User: A tryptophan in a loop marks this site on the target, the [ribosomal protein bS18]-alanine N-acetyltransferase of Pseudidiomarina. How do mutations in an 89-residue minibinder affect its fit there?

Target sequence: MTSTLSISPLDWTPAVSKVEASAAALPWSEMNLRSCFEADYQNFGIWSQDARELYAFILVHQPLADEWTIMNIAVAPQAQRQGYAEALVRHVLAKAARQPAKVFLEVRSSNNAARKLYQKVGFQEIGLRKNYYPTLSDTKEDAIVMLWHKPTEI

Starting binder: MTLKELYEIIKKRKLTPEELEKAYERIDEEVEKYVEEHPEDSFLANHWMRAAKRMFKEVAEETDDPEEIGENQKRIMLRYLRRFIRQMQ

Backbone model:
Amino acid sequence: MTSTLSISPLDWTPAVSKVEASAAALPWSEMNLRSCFEADYQNFGIWSQDARELYAFILVHQPLADEWTIMNIAVAPQAQRQGYAEALVRHVLAKAARQPAKVFLEVRSSNNAARKLYQKVGFQEIGLRKNYYPTLSDTKEDAIVMLWHKPTEI
Amino acid sequence: MTLKELYEIIKKRKLTPEELEKAYERIDEEVEKYVEEHPEDSFLANHWMRAAKRMFKEVAEETDDPEEIGENQKRIMLRYLRRFIRQMQ
Repeated sequence: MTSTLSISPLDWTPAVSKVEASAAALPWSEMNLRSCFEADYQNFGIWSQDARELYAFILVHQPLADEWTIMNIAVAPQAQRQGYAEALVRHVLAKAARQPAKVFLEVRSSNNAARKLYQKVGFQEIGLRKNYYPTLSDTKEDAIVMLWHKPTEI
Repeated sequence: MTLKELYEIIKKRKLTPEELEKAYERIDEEVEKYVEEHPEDSFLANHWMRAAKRMFKEVAEETDDPEEIGENQKRIMLRYLRRFIRQMQ
């Protein structure tokens, strides 16, 4: 595996909204995305080589040293299926492993690809929130709650 | 009473533990109503409430000084209340 993939800290930019809108069937509003660019967040992005295009981002809330939440991940359609989502998640987990941190996320029950990705990198499904996410058909979909934790060393 | 009115009241006063708990319950009720009307915001609104509850507990465990605990809990409550007010505009 090469180290040419560059993950960098991400400050607010309208490109975040553009990637979200292009990647999600029900995108977050700009207001909701911007709410994750405050002091207790750590956000990361992957840019094109010339830094002109945002390919992917991950938004992470860290209100406490020991409890982090992955709030949102998006990969622009032209950058999909190149391992960027996995790389971003692993980047966050590597940082969490250096601290006594647990990492939570919530994912649509129908998003089997994402659930498999999260399980591959060490998340476990720990709960379910019934009728949590809206769908395009005015119905609601369950959320799967997932947890990653650093193994206790003895 | 609106959350904006509640914010202004809380901002001006030193709160007893009972008043903090009552204010928290009031905020939780309004967040539940908001989420029912705006299901697209369920994750963010519920996440903020859970984060606030966790931080409430943490600041109460960090020190034995009751005045410091109350001031830190008030600060957390006002921070998340501002977020809900902005969200509900």

Expert: Both the structures and the changes in binding are computed, and none has been checked by experiment. Each candidate is compared with the parent sequence, meaning the best design so far.

User: The binder's Phe43, in helix 3, rests against the target's Trp28, Met71, Glu106 and Tyr132. What does F43W do?

Expert: Predicted affinity decreases sharply. The tryptophan touches target Trp28, Tyr132 and Tyr133 and hydrogen-bonds to the Tyr132 backbone, but leaves Met71 and Glu106. Binder Arg50 gains contacts, while binder His47 stops packing against target His61. The larger ring probably fits this pocket poorly, and Phe43 stays.

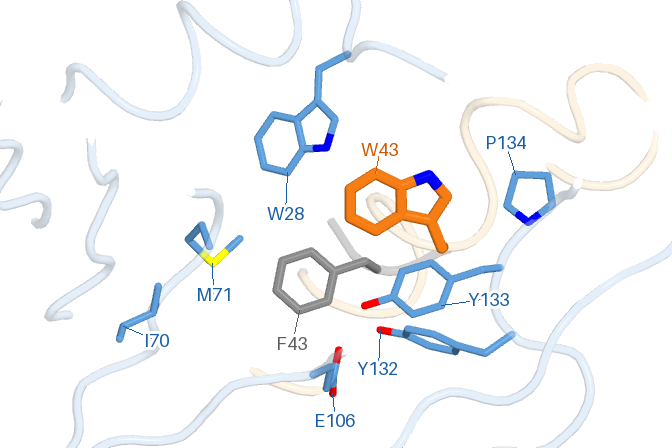
F43W near target Trp28, Met71 and Tyr132, with the old side chain gray, the new one orange and target residues blue. These views use one predicted model apiece and draw its polar contacts as dashes; a bond that most other predictions lack is treated as absent in the text.

User: What about E71K? Binder Glu71, in helix 4, has no lasting contact with the target.

Expert: Predicted affinity is essentially unchanged. Lysine makes no stable contact either, which may be why the charge reversal matters little. The mutation is not kept.

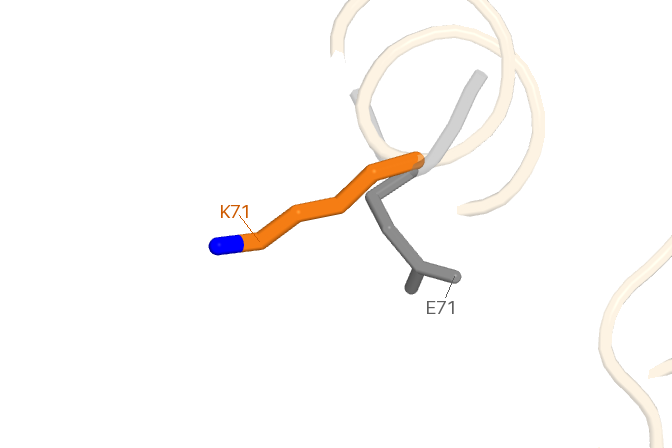
E71K, with no target residue near enough to show.

User: Back at the binder's Phe43, beside target Trp28 and Met71, how does F43N fare?

Expert: There is a large decrease in predicted affinity, and Phe43 remains. This candidate cannot be placed reliably on the target, so its contacts are unknown. A small polar amide is plausibly a poor partner for these mostly aromatic and nonpolar neighbors.

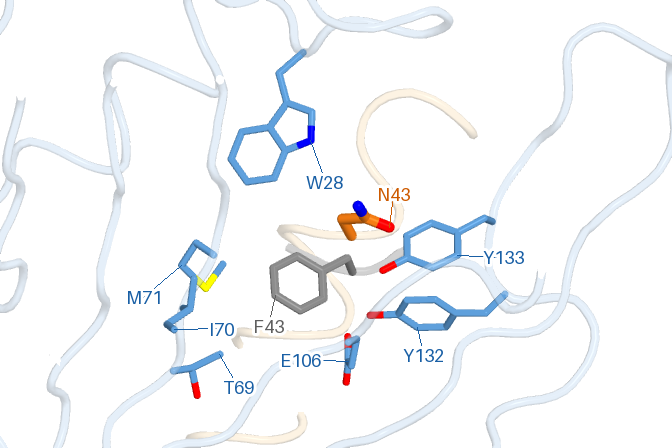
F43N among target Trp28, Met71, Glu106 and Tyr132.

User: Binder Pro39, in helix 3, lies against target Lys140. What happens with P39L?

Expert: Predicted affinity decreases steeply, so proline is retained. No trustworthy bound arrangement emerges to explain the loss. Proline restricts the backbone, and may help position the interface residues that follow it.

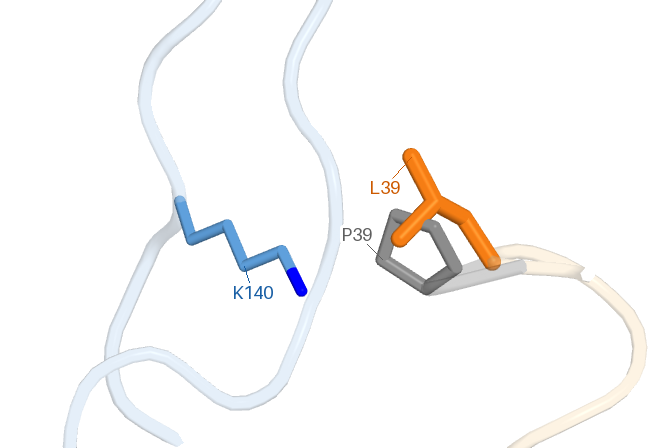
P39L beside target Lys140.

User: W48N replaces a tryptophan in the binder's helix 3 that leans on target Ser35. What is the result?

Expert: Predicted affinity increases, and W48N enters the parent sequence. Asn48 only grazes target Tyr41 and His61. Binder Leu44 also loses contact with target Trp28, and binder Arg79 loses its salt bridge to target Asp40. These contacts don't explain the gain, though removing a bulky ring may relieve crowding.

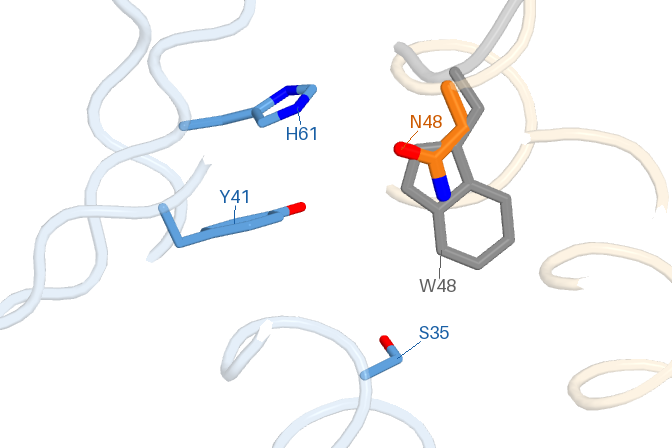
W48N with target Ser35, Tyr41 and His61.

User: Binder Leu44 now touches target Asn32, while binder Phe43 occupies its pocket. What does F43R/L44E give?

Expert: A large decrease in predicted affinity, with no dependable model of the complex. Neither mutation is kept. Burying charges at these formerly nonpolar positions is probably costly, but their separate effects cannot be told apart.

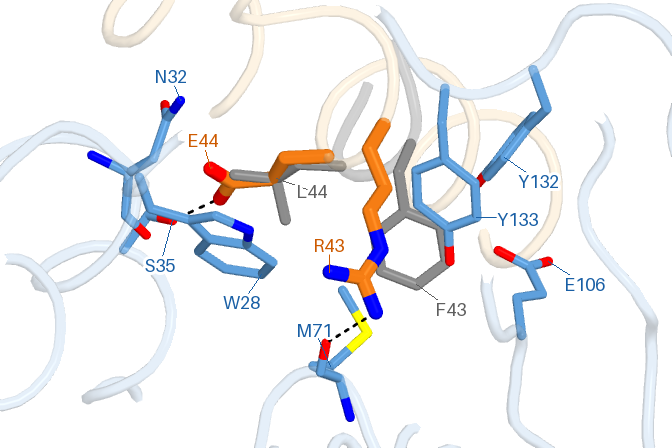
F43R/L44E near target Trp28, Asn32, Met71 and Tyr132.

User: Binder Arg50, in helix 3, forms a salt bridge with target Glu106 but sits near the like-charged target Arg129. How does R50L compare?

Expert: Predicted affinity decreases, so arginine stays. Leucine merely brushes Arg129, the salt bridge is gone, and binder Arg54 comes off target Leu64. The pairing with Glu106 appears to outweigh any repulsion from Arg129.

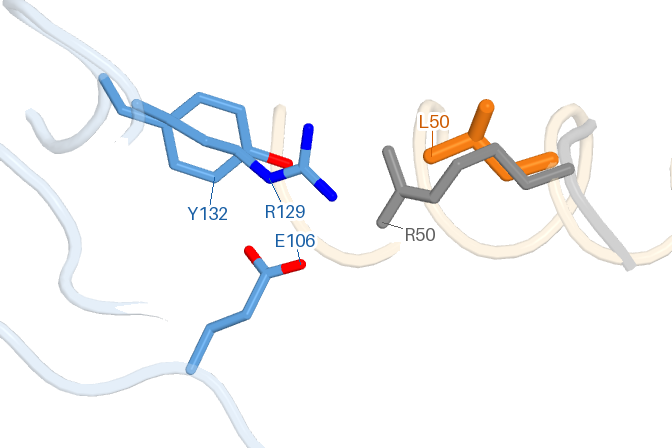
R50L with target Glu106, Arg129 and Tyr132.

User: And A52I/R79A? Binder Ala52, in helix 3, has no stable target contact, and Arg79, in helix 4, now only skims target Asp40.

Expert: This pair increases predicted affinity, and both mutations are carried forward. Neither new residue holds a contact with the target. Binder Tyr80 gains a hydrogen bond to Asp40, while binder Ser42 loses one to the backbone of target Tyr132. The helices may settle a little differently, but neither mutation can be credited alone.

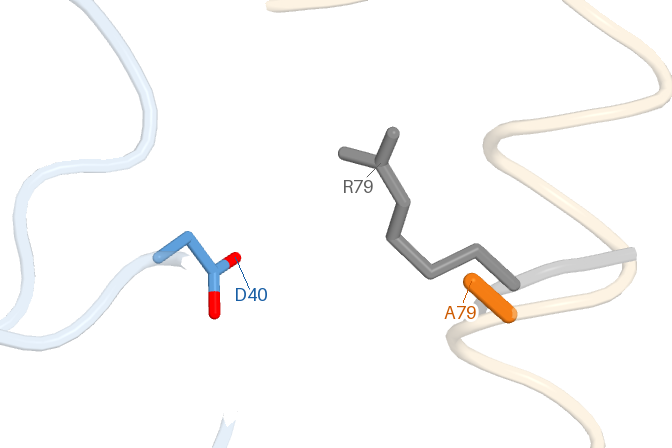
R79A beside target Asp40.

User: Further along helix 4, binder Arg83 lies against target Glu38 and makes a salt bridge to Asp40. What follows from R83L?

Expert: Predicted affinity decreases. Leucine still touches Glu38 but cannot pair with Asp40. This acidic loop seems to prefer a positive partner, and the parent sequence keeps Arg83.

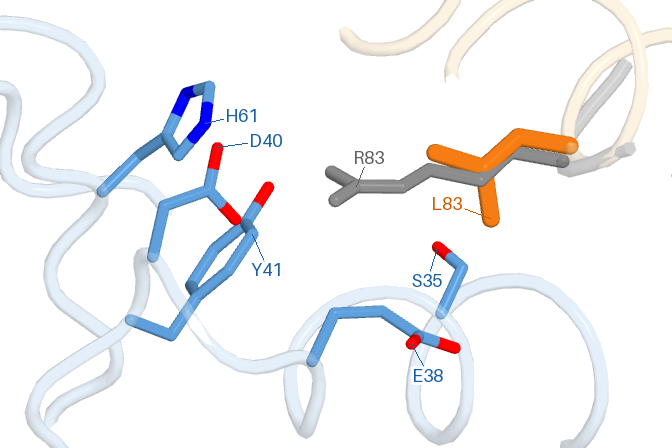
R83L near target Glu38, Asp40 and Tyr41.

User: Binder Glu58, in helix 3, contacts target Leu64. What does E58R do?

Expert: It increases predicted affinity and joins the parent sequence. Arginine preserves the Leu64 contact and adds salt bridges to target Asp66 and Glu67. The likely benefit comes from replacing a negative charge near those carboxylates with a long, positive side chain.

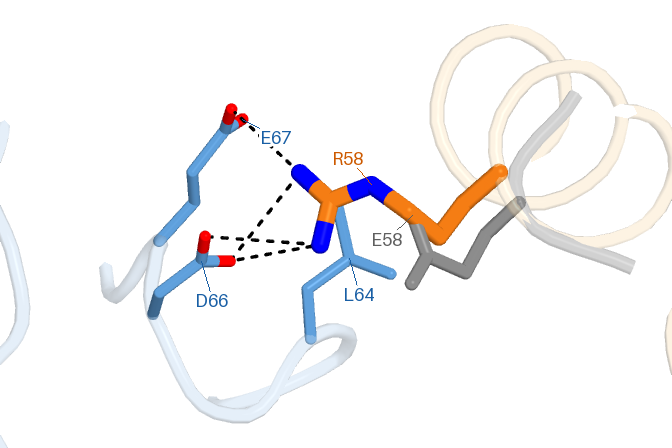
E58R with target Leu64, Asp66 and Glu67.

User: In the current parent sequence, Ser42 of helix 3 again hydrogen-bonds to the backbone of target Tyr132. What about S42M?

Expert: Predicted affinity holds about level, and serine stays. Methionine lies against Tyr132 instead, and binder Gln87 loses its hydrogen bond to target Asn32. The added packing may roughly offset the lost polar contacts.

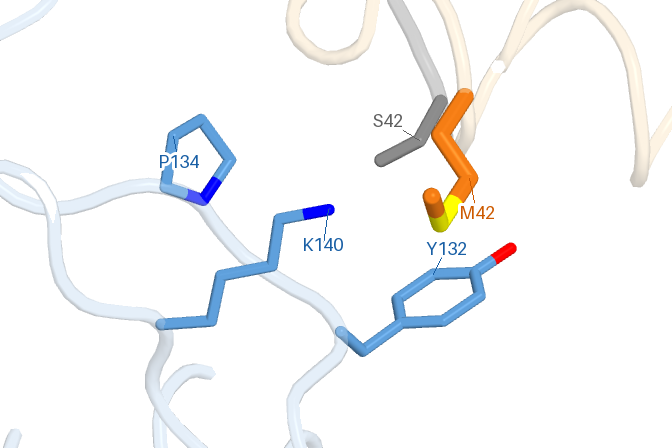
S42M near target Tyr132, Pro134 and Lys140.

User: And S42Q, at the same hydrogen-bonding serine?

Expert: Again there is little change in predicted affinity, and the mutation is not adopted. Glutamine also trades the hydrogen bond for packing against target Tyr132, suggesting that either kind of contact serves here.

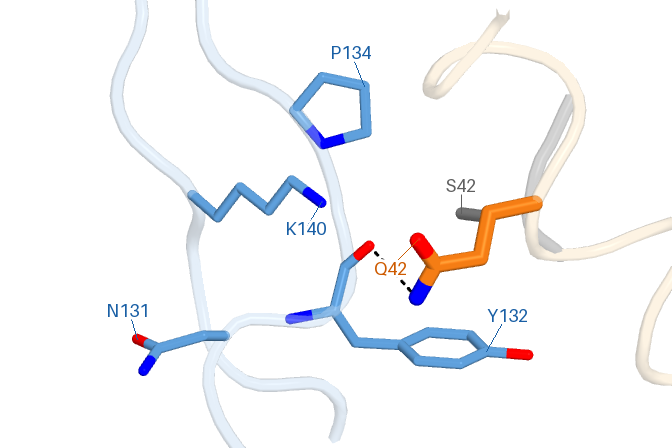
S42Q near target Asn131, Tyr132 and Pro134.

User: Binder Phe43 now touches target Tyr133 as well as its original partners. Binder Tyr80 hydrogen-bonds to target Asp40 and His61 and rests against that histidine. How does F43V/Y80F do?

Expert: Predicted affinity stays about the same, and the parent sequence stands. Valine retains only target Tyr132 and Tyr133, while Phe80 still touches His61 but lacks the hydroxyl for hydrogen bonding. Binder Arg50 gains a hydrogen bond to Tyr132, which may partly compensate. A smaller nonpolar residue seems tolerable at position 43, at least alongside Y80F.

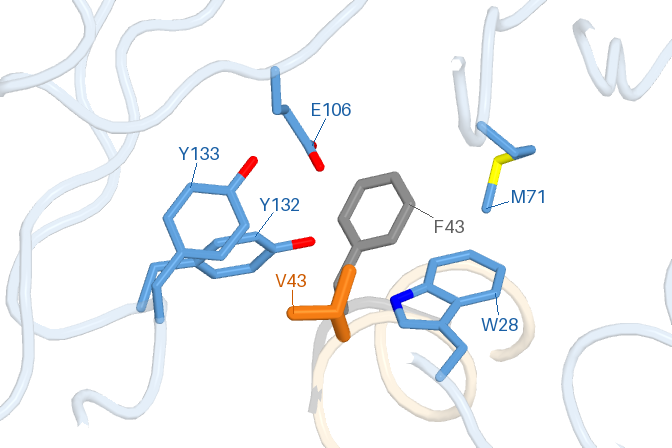
F43V among target Trp28, Met71, Tyr132 and Tyr133.

User: F43W/R58F changes that same pocket residue together with binder Arg58, the partner of target Leu64, Asp66 and Glu67. What is predicted?

Expert: Predicted affinity decreases greatly, and both mutations are dropped. Here tryptophan keeps the pocket contacts and adds hydrogen bonds to target Glu106 and Tyr133. Phe58 touches Leu64 but forms no salt bridges. Both mutations may contribute, since F43W alone is unfavorable in the starting binder and R58F removes the charge pairing.

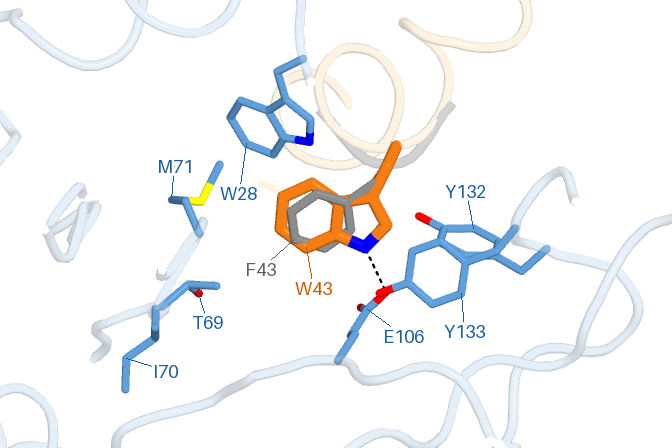
F43W with target Trp28, Glu106, Tyr132 and Tyr133.

User: Binder Lys22, in helix 2, makes no persistent target contact. Does K22E matter?

Expert: Predicted affinity hardly moves, and lysine is retained. Glutamate makes no lasting contact either, so the target probably feels little of the reversed charge.

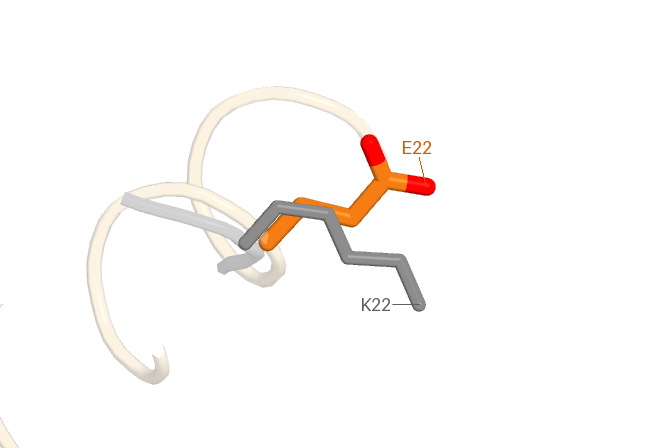
K22E, with no target residue close enough to draw.

User: What about L44I, where the binder's leucine touches target Asn32?

Expert: The candidate is about even with the parent sequence in predicted affinity, so Leu44 remains. Isoleucine reaches target Trp28 as well as Asn32, and binder Arg50 hydrogen-bonds to target Tyr132. The extra contacts bring no clear benefit, and the two similar side chains appear interchangeable.

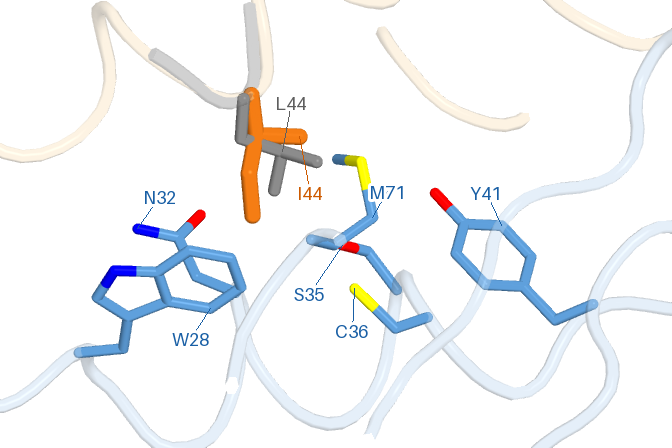
L44I near target Trp28, Asn32 and Ser35.

User: Which design comes out best overall?

Expert: The one carrying W48N/A52I/E58R/R79A, with a confidently modeled interface and a large increase in predicted affinity over the start.

Final binder: MTLKELYEIIKKRKLTPEELEKAYERIDEEVEKYVEEHPEDSFLANHNMRAIKRMFKRVAEETDDPEEIGENQKRIMLAYLRRFIRQMQ

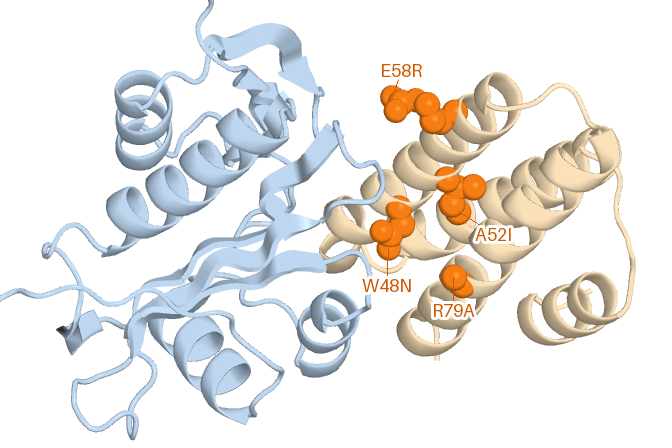
The final complex, with the target pale blue, the binder pale orange and side chains that differ from the start as orange spheres.

User: So what does this target want from a binder?

Expert: The predictions favor an interface built on helices 3 and 4, with a nonpolar anchor and well-placed positive charges. Binder Phe43 fills the pocket of target Trp28, Met71, Glu106, Tyr132 and Tyr133. Arginines meet the target's acids: binder Arg50 pairs with Glu106, Arg58 with Asp66 and Glu67, and Arg83 with Asp40. Binder His47 hydrogen-bonds to target His61, and binder Ala51 and Met55 cover target Pro63, though no candidate varies these positions.

The models also prefer proline at binder position 39, asparagine over tryptophan at 48, and Ile52 together with Ala79. Position 42 accepts methionine or glutamine, and 44 accepts isoleucine. They disfavor tryptophan or asparagine at 43, the charged pair Arg43 and Glu44, and nonpolar replacements for the arginines that hold salt bridges at 50, 83 and probably 58.